Mutating an antibody against a CENP-V/GFA domain protein

The starting design was an antibody Fv, a pair of heavy-chain and light-chain variable domains, set against a CENP-V/GFA domain-containing protein from Pseudoalteromonas. All structures and outcomes here were predicted by a model, so experiments might show something different.

Target: MAREYNGGCLCGNIRFVATGEARNPHTCSCKMCQRHSGSLTQVWVEFDKKDVNWVGPGGIPKTWRSSDYSSRSFCDVCGSTLGAIDDDPVIALVLGTFDSPNRVALRPTSHSYVSKKPKWWHVNAEV

Starting design: VH: EVQLLESGPELVRLGASVKVSCKASGYTETPYSDYWVKQSHGKSLEWIGYIRAEIGSISYNQKFKGKATLTVDKSSSTAFMHLNSLTSEDSAVYYCARRLHTLDPDSLNLYWGQGTSVTVSS VL: DIVMTQAAPSVPVTPGESVSISCRSSKSLVDQVGLTQLYWFLQRPGQSPQLLIYRGSNRYSGVPDRFSGSGSGTAFTLRISKVEAEDVGVYYCMQREDTPPTFGGGTKLDVK

Computed backbone of the complex, before any changes:
Amino acid sequence: MAREYNGGCLCGNIRFVATGEARNPHTCSCKMCQRHSGSLTQVWVEFDKKDVNWVGPGGIPKTWRSSDYSSRSFCDVCGSTLGAIDDDPVIALVLGTFDSPNRVALRPTSHSYVSKKPKWWHVNAEV
Amino acid sequence: EVQLLESGPELVRLGASVKVSCKASGYTETPYSDYWVKQSHGKSLEWIGYIRAEIGSISYNQKFKGKATLTVDKSSSTAFMHLNSLTSEDSAVYYCARRLHTLDPDSLNLYWGQGTSVTVSS
Amino acid sequence: DIVMTQAAPSVPVTPGESVSISCRSSKSLVDQVGLTQLYWFLQRPGQSPQLLIYRGSNRYSGVPDRFSGSGSGTAFTLRISKVEAEDVGVYYCMQREDTPPTFGGGTKLDVK
Repeated sequence: MAREYNGGCLCGNIRFVATGEARNPHTCSCKMCQRHSGSLTQVWVEFDKKDVNWVGPGGIPKTWRSSDYSSRSFCDVCGSTLGAIDDDPVIALVLGTFDSPNRVALRPTSHSYVSKKPKWWHVNAEV
Repeated sequence: EVQLLESGPELVRLGASVKVSCKASGYTETPYSDYWVKQSHGKSLEWIGYIRAEIGSISYNQKFKGKATLTVDKSSSTAFMHLNSLTSEDSAVYYCARRLHTLDPDSLNLYWGQGTSVTVSS
Repeated sequence: DIVMTQAAPSVPVTPGESVSISCRSSKSLVDQVGLTQLYWFLQRPGQSPQLLIYRGSNRYSGVPDRFSGSGSGTAFTLRISKVEAEDVGVYYCMQREDTPPTFGGGTKLDVK
């Protein structure tokens, strides 16, 4: 399927199917991304809300309102970070939750907040 | 407090291009999203798209994809909308708006430009 | 696209009276986190739109408490109590639940 992306949390309780354009694959090293994920860099990809369906036995993920703009989503059984749900009609999914993350359309094309990561931590999405 | 100043009225020829600017003053450090909205004379508002330059997020209304191009110059805090291949249907007032992104989940901070009239002639 | 319908194109009102402006959506505006992605704007003559109500019922900073938003799902109401002469203009509802965000056709409040 050319424009179908599948993924989910570690335990399988939360699963998604995204059918549509994968937009703006990018990395973010801001403090919020670091603290919420426990990683020095988070990799995101964006979809229209209408193109993401939650198909696992747990239904839609739990969320936490992290700002006046966005809520962070996660699995409340295993703790896996799933993404973010914005006030704009966009769902951002973390690339690490995808079953097949090594697709051209998912390769990060930009890097945000690079100055906020440790200098010894290098992020390179090109080969 | 935050003020958005759009570039002045434009009278342009059929088939030409125009670039509308939206310059912010009164702040420098809060993350934000910029929105563009079209209003044809006597009609409702149409959302064109948004740009969130800090993370590279851009979304267009499919109706305006290929017609409008959104950019931001972060150093000058100026958003731009470029309209190409102008027709009479592009004659309208164009608004920019800026939404600040703060950590207070109970707030919302939205500011509007004064509007830019674009008139496409003959 | 989600269609936003404001059935009344205009509503006459006398200062001091109360008025309600209705808005309907073709699809539920309650998002996955339980927030209602419905917004109300006022556009006074010759001016830019200004936000009145965000996420269904929250008054924007500086908006008088005579303005209130209610409803959920697909049906929404903006209520203006004790209308003042400065309330003249066109009121728009807008959804941000789905791409593209869309506006209603507007309801002109004709304050006498």

Numbering runs sequentially along each chain. The antibody's binding loops (CDRs) gathered around an acidic target loop. Target Asp87 formed salt bridges with heavy-chain Arg99 and light-chain Arg55, while target Asp88 met heavy-chain Tyr35 and Tyr50 and light-chain Arg96. CDR-H3 lay along target Asp68 and Tyr69, and CDR-L1 reached target Trp54 and Ile85. Each mutant was compared with the parent sequence, meaning the best design up to that point.

1. Heavy-chain threonine 102 to serine, with light-chain valine 33 to alanine, was predicted to boost binding. In CDR-H3, serine retained a hydroxyl and the hydrogen bonds to target Asp68. In CDR-L1, alanine still touched target Thr63 but left Ile85, while light-chain Leu35 gained contact with target Arg65. This mutant became the parent sequence.

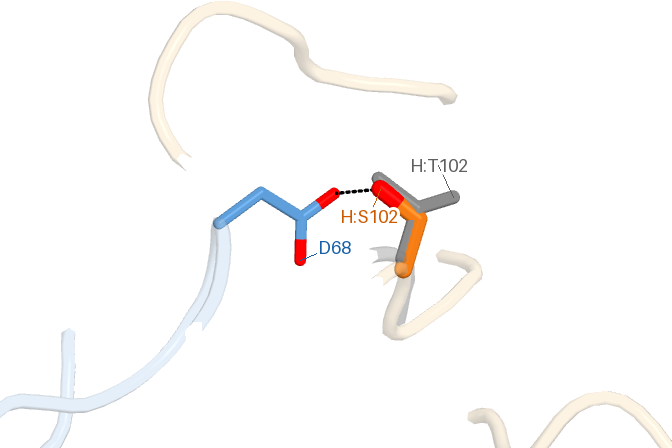
Heavy-chain threonine 102 to serine beside target Asp68, with the old side chain gray, the new one orange and the target blue. These views use one predicted model apiece and draw its polar contacts as dashes; the text follows the consensus of the predictions, so the two can differ.

2. Heavy-chain glycine 56 to glutamate and serine 57 to threonine, plus light-chain leucine 35 to isoleucine, were inferior by the score. In CDR-H2, threonine rested against target Asn24 and His26 but lacked serine's hydrogen bond to Glu46. Isoleucine only grazed target Arg65. Either loss may have mattered.

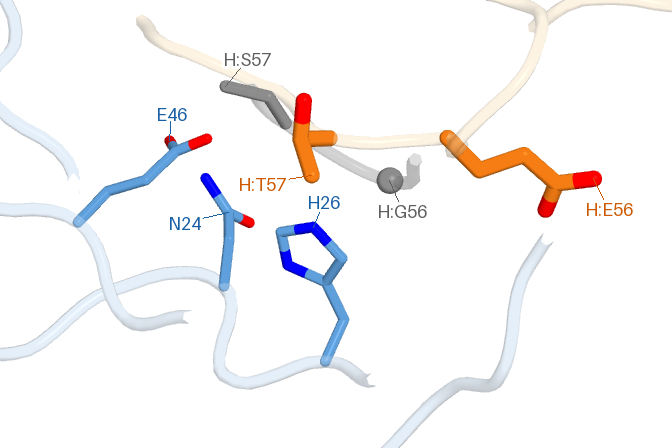
Heavy-chain serine 57 to threonine and glycine 56 to glutamate, with target Asn24, His26 and Glu46.

3. A mutant combining heavy-chain leucine 103 to tyrosine with light-chain leucine 35 to tyrosine, arginine 96 to serine and threonine 99 to serine was more likely to bind, by the model. The heavy-chain tyrosine settled against target Met32, which leucine had only brushed, and the light-chain tyrosine maintained contact with target Arg65. That packing perhaps offset CDR-L3's losses, including its salt bridge to target Asp88 and hydrogen bond to Asp48. All four mutations were kept.

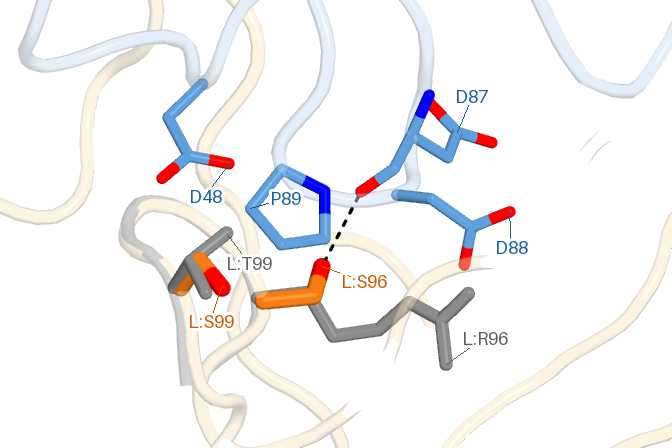
Light-chain threonine 99 and arginine 96, each to serine, with target Asp48, Asp87, Asp88 and Pro89.

4. Heavy-chain histidine 101 to proline and light-chain arginine 55 to phenylalanine were predicted to diminish binding sharply. Phenylalanine, in CDR-L2, touched target Asp87 but could not replace the salt bridge. Proline still met target Tyr69, though its rigid ring may have strained CDR-H3, where Ser102 lost a hydrogen bond to target Asp68.

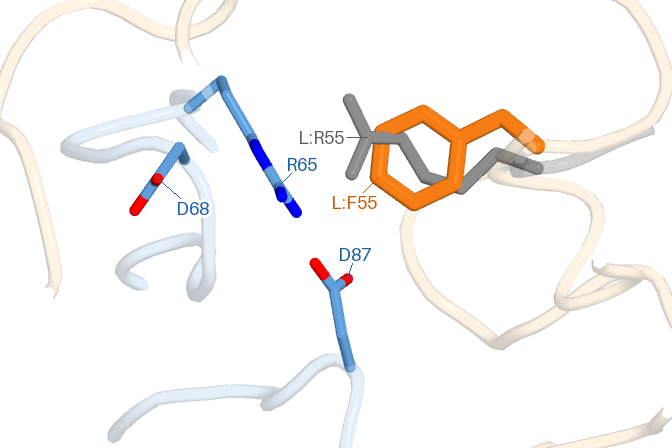
Light-chain arginine 55 to phenylalanine, with target Arg65, Asp68 and Asp87.

5. Heavy-chain serine 57 to tyrosine and isoleucine 58 to valine, with light-chain aspartate 98 to glutamate, made binding less likely, by the model. Glutamate preserved contact with target Lys50. Tyrosine leaned on target Arg23 and Asn24 but, like threonine earlier, gave up the Glu46 hydrogen bond, suggesting that a compact serine fitted better.

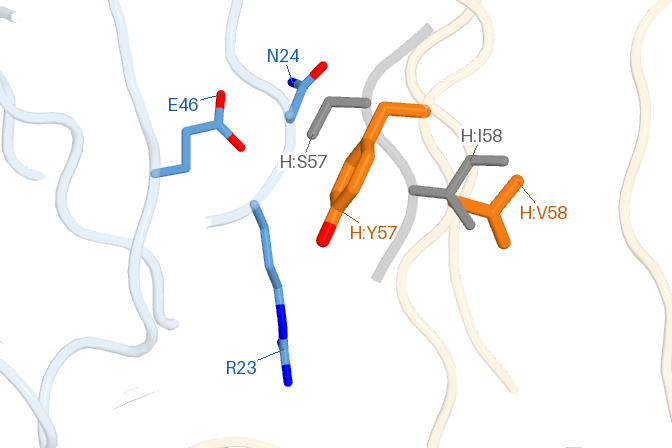
Heavy-chain serine 57 to tyrosine and isoleucine 58 to valine, with target Arg23, Asn24 and Glu46.

6. Heavy-chain tyrosine 35 to asparagine, tyrosine 50 to arginine and arginine 99 to tyrosine, plus light-chain tyrosine 39 to aspartate, were far inferior by the score. Heavy-chain position 99 lost its hold on target Asp68, Tyr69 and Asp87, and the shorter asparagine in CDR-H1 missed Asp88. The new arginine's salt bridge to target Asp88 evidently could not compensate.

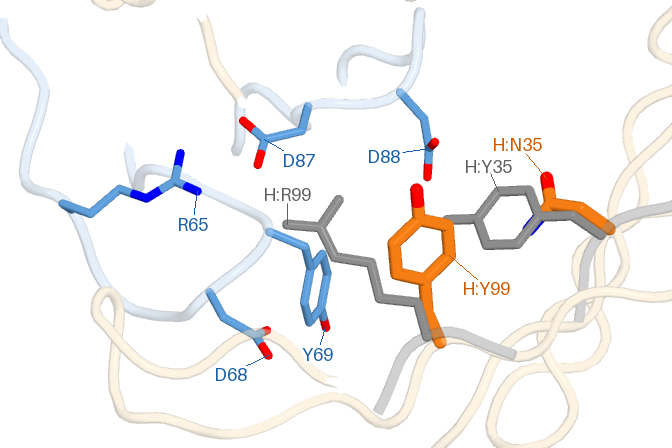
Heavy-chain arginine 99 to tyrosine and tyrosine 35 to asparagine, with target Asp68, Tyr69, Asp87 and Asp88.

7. Light-chain glutamine 37 to glutamate, arginine 55 to lysine, aspartate 98 to methionine and serine 99 to histidine were predicted to diminish binding. Lysine kept the salt bridge to target Asp87, but glutamate replaced a hydrogen bond to that residue with a probably repulsive negative charge. The backbone hydrogen bond from light-chain position 99 to target Lys50 also disappeared.

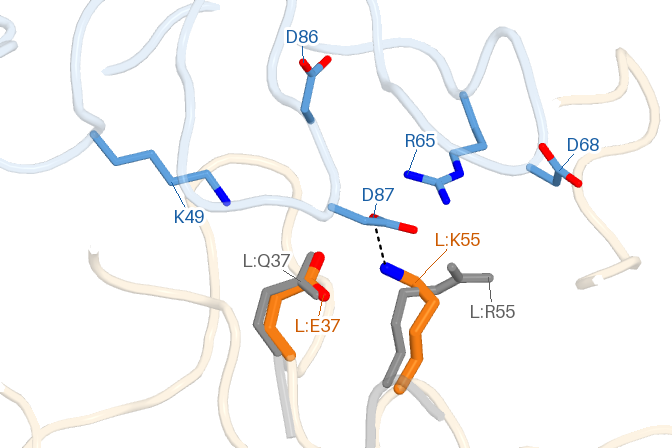
Light-chain arginine 55 to lysine and glutamine 37 to glutamate, with target Arg65 and Asp87.

8. Heavy-chain isoleucine 55 to methionine and aspartate 104 to tyrosine left predicted binding about the same. Methionine stayed against target His26 and added a backbone hydrogen bond to Ser110, while the CDR-H3 tyrosine remained peripheral. The parent sequence stood.

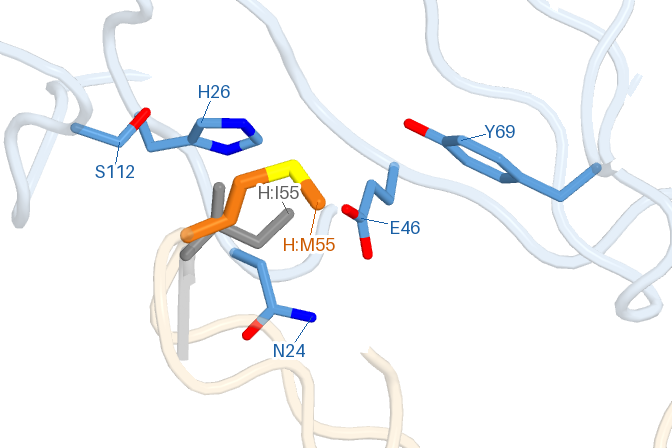
Heavy-chain isoleucine 55 to methionine, with target Asn24, His26 and Ser112.

9. With heavy-chain arginine 99 to aspartate and histidine 101 to valine, and light-chain alanine 33 to tryptophan and serine 96 to glycine, the mutant was much less likely to bind, by the model. It could not be placed reliably, so its contacts were unknown. An acid facing target Asp87 and a bulky ring crowding target Thr63 were plausible causes.

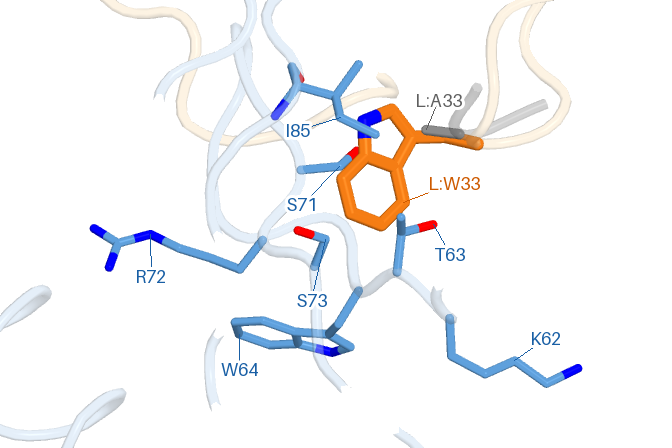
Light-chain alanine 33 to tryptophan, laid onto the parent sequence's pose, with target Thr63, Ser71 and Ile85.

10. Heavy-chain isoleucine 58 to methionine and serine 107 to histidine, with light-chain tyrosine 35 to leucine and serine 96 to glycine, proved inferior by the score. Both serines had made hydrogen bonds, the heavy-chain one to target Asp68 and the light-chain one to the backbone of target Asp87. Losing these may explain the decline.

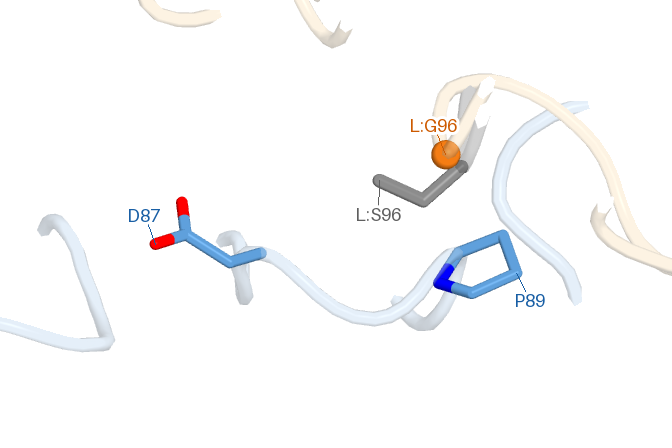
Light-chain serine 96 to glycine, with target Asp87 and Pro89.

11. Heavy-chain histidine 101 to phenylalanine, with light-chain glutamine 32 to isoleucine and proline 101 to isoleucine, was predicted to boost binding. Light-chain Ile32 exchanged hydrogen bonds for packing among target Trp54, Ile60, Pro61 and Ile85. Covering this greasy patch probably helped, although no mutant isolated it. The other replacements maintained contact with target Tyr69 and Pro89, and all three entered the parent sequence.

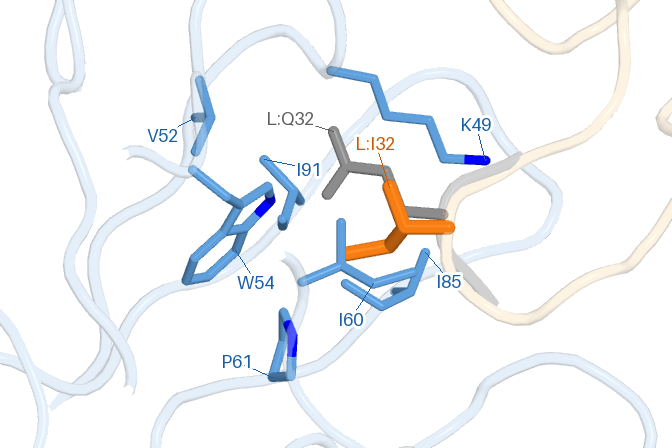
Light-chain glutamine 32 to isoleucine, with target Trp54, Ile60, Pro61 and Ile85.

12. Heavy-chain glutamate 54 to serine and light-chain glutamine 37 to methionine were about level by the score and were not kept. Serine preserved the backbone hydrogen bond to target Ser112 but left Tyr113. Methionine touched target Asp87 without glutamine's hydrogen bond, suggesting that bond was dispensable.

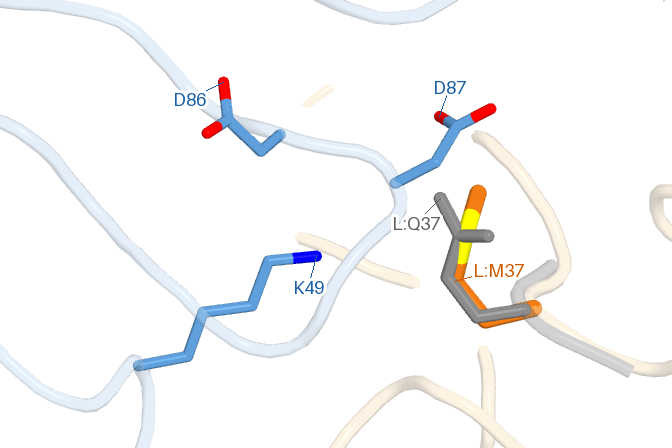
Light-chain glutamine 37 to methionine, with target Lys49, Asp86 and Asp87.

13. Heavy-chain isoleucine 55 to threonine and arginine 99 to lysine, plus light-chain aspartate 31 to asparagine, made binding less likely, by the model. Lysine paired with target Asp88, abandoning Asp68, Tyr69 and Asp87, so charge alone apparently could not reproduce arginine's fit. The neutral asparagine also forfeited a salt bridge to target Lys49.

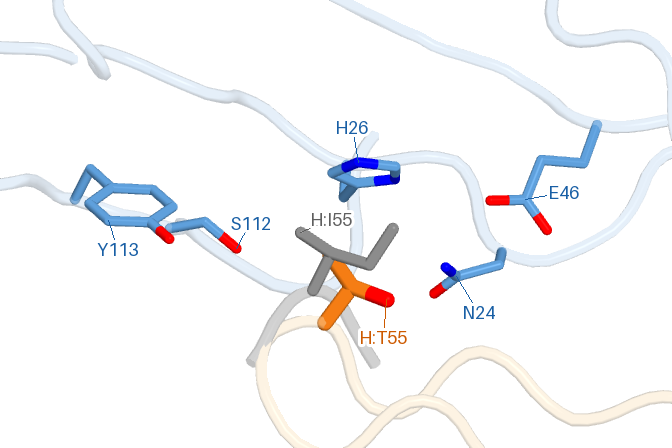
Heavy-chain isoleucine 55 to threonine, with target Asn24 and His26.

14. Heavy-chain glycine 56 to asparagine and phenylalanine 101 to leucine, with light-chain serine 57 to threonine, scarcely changed predicted binding. Leucine still met target Tyr69, and threonine stayed off the interface. Asparagine added hydrogen bonds to target Asn24 and Ser110, and the contacts did not explain why no gain followed. Nothing was carried forward.

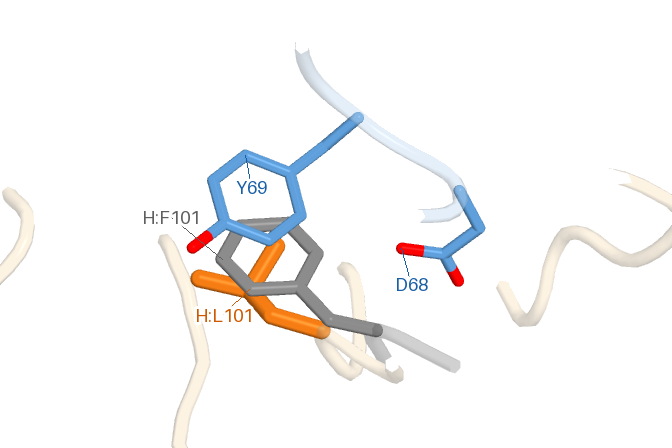
Heavy-chain phenylalanine 101 to leucine, with target Asp68 and Tyr69.

15. Heavy-chain leucine 100 to lysine, with light-chain alanine 33 to asparagine and tyrosine 35 to asparagine, was predicted to diminish binding. Lysine remained peripheral. Light-chain Asn33 gained hydrogen bonds to target Thr63 and Ser71, but CDR-L1 loosened from target Arg65 and lost its salt bridge to Lys49, which perhaps cost more.

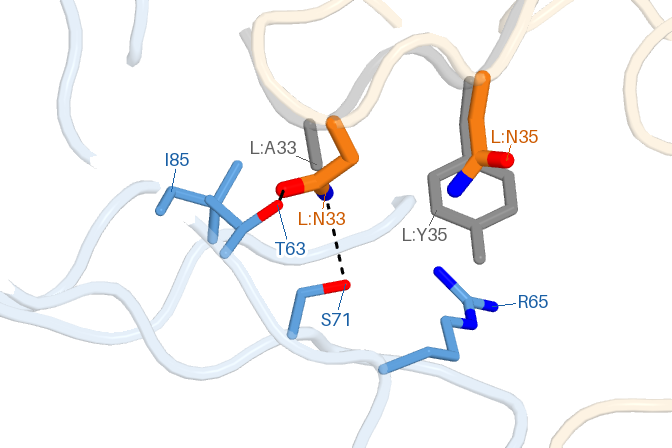
Light-chain alanine 33 and tyrosine 35, each to asparagine, with target Thr63, Arg65 and Ser71.

16. Heavy-chain serine 33 to alanine and phenylalanine 101 to leucine left the mutant about as likely to bind, by the model. The CDR-H1 serine had made little contact to lose, and leucine again covered target Tyr69, so an aromatic ring seemed optional. The parent sequence was retained.

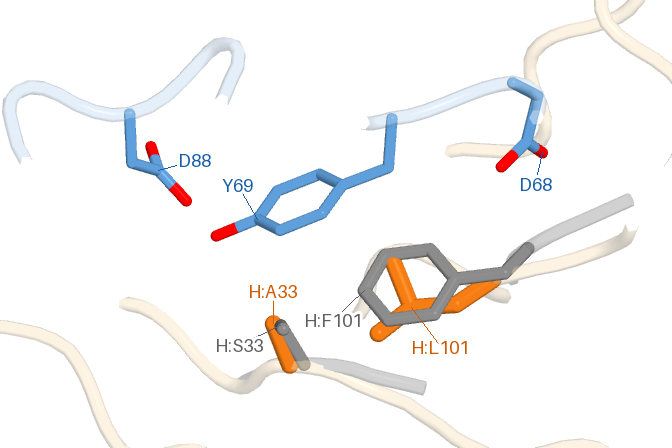
Heavy-chain phenylalanine 101 to leucine and serine 33 to alanine, with target Tyr69 and Asp88.

17. Heavy-chain serine 33 to alanine and tyrosine 50 to proline, plus light-chain glutamine 37 to serine and serine 96 to lysine, were far inferior by the score. Proline lost contact with target Asp88, and the new serine fell short of Asp87. Lysine traded a hydrogen bond to target Asp87's backbone for a salt bridge to Asp88. Disrupted packing around this loop was a likely cause.

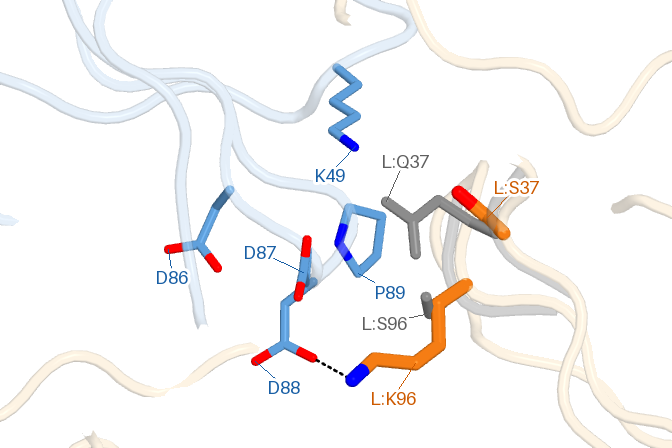
Light-chain serine 96 to lysine and glutamine 37 to serine, with target Asp87 and Asp88.

The best design was mutant 11, which also carried the mutations from mutants 1 and 3. It was far superior to the starting design by the score, with a confidently predicted interface.

Final design: VH: EVQLLESGPELVRLGASVKVSCKASGYTETPYSDYWVKQSHGKSLEWIGYIRAEIGSISYNQKFKGKATLTVDKSSSTAFMHLNSLTSEDSAVYYCARRLFSYDPDSLNLYWGQGTSVTVSS VL: DIVMTQAAPSVPVTPGESVSISCRSSKSLVDIAGYTQLYWFLQRPGQSPQLLIYRGSNRYSGVPDRFSGSGSGTAFTLRISKVEAEDVGVYYCMQSEDSPITFGGGTKLDVK

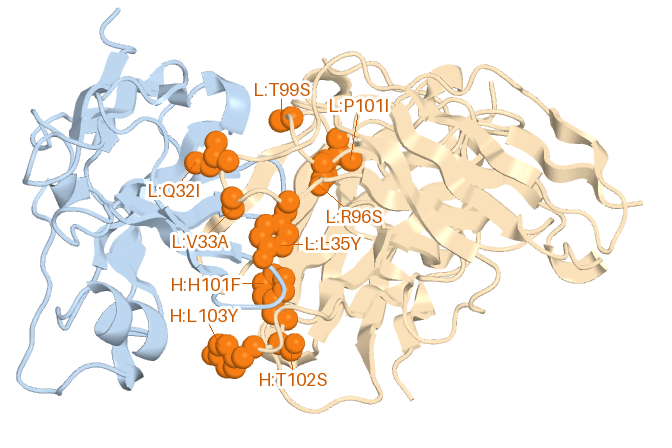
The final complex, with the target pale blue, the antibody pale orange and side chains differing from the start as orange spheres.

Because mutations came in groups, preferences at single positions remained inferences. The predictions favored positive charge at target Asp87, from heavy-chain Arg99 and light-chain Arg55, and tyrosines at heavy-chain positions 35 and 50 against target Asp88. They favored small hydroxyl side chains at heavy-chain positions 57 and 102 and light-chain position 96, bonding to target Glu46, Asp68 and Asp87 respectively.

Around that polar core, the preferred designs added hydrophobic or aromatic packing: light-chain Ile32 on the target's Trp54 patch, light-chain Tyr35 on target Arg65, heavy-chain Tyr103 on target Met32, and phenylalanine or leucine at heavy-chain position 101 on target Tyr69. The predictions argued against replacing heavy-chain Arg99, adding acids near target Asp87, enlarging light-chain Ala33, or sacrificing established contacts for a new salt bridge to target Asp88.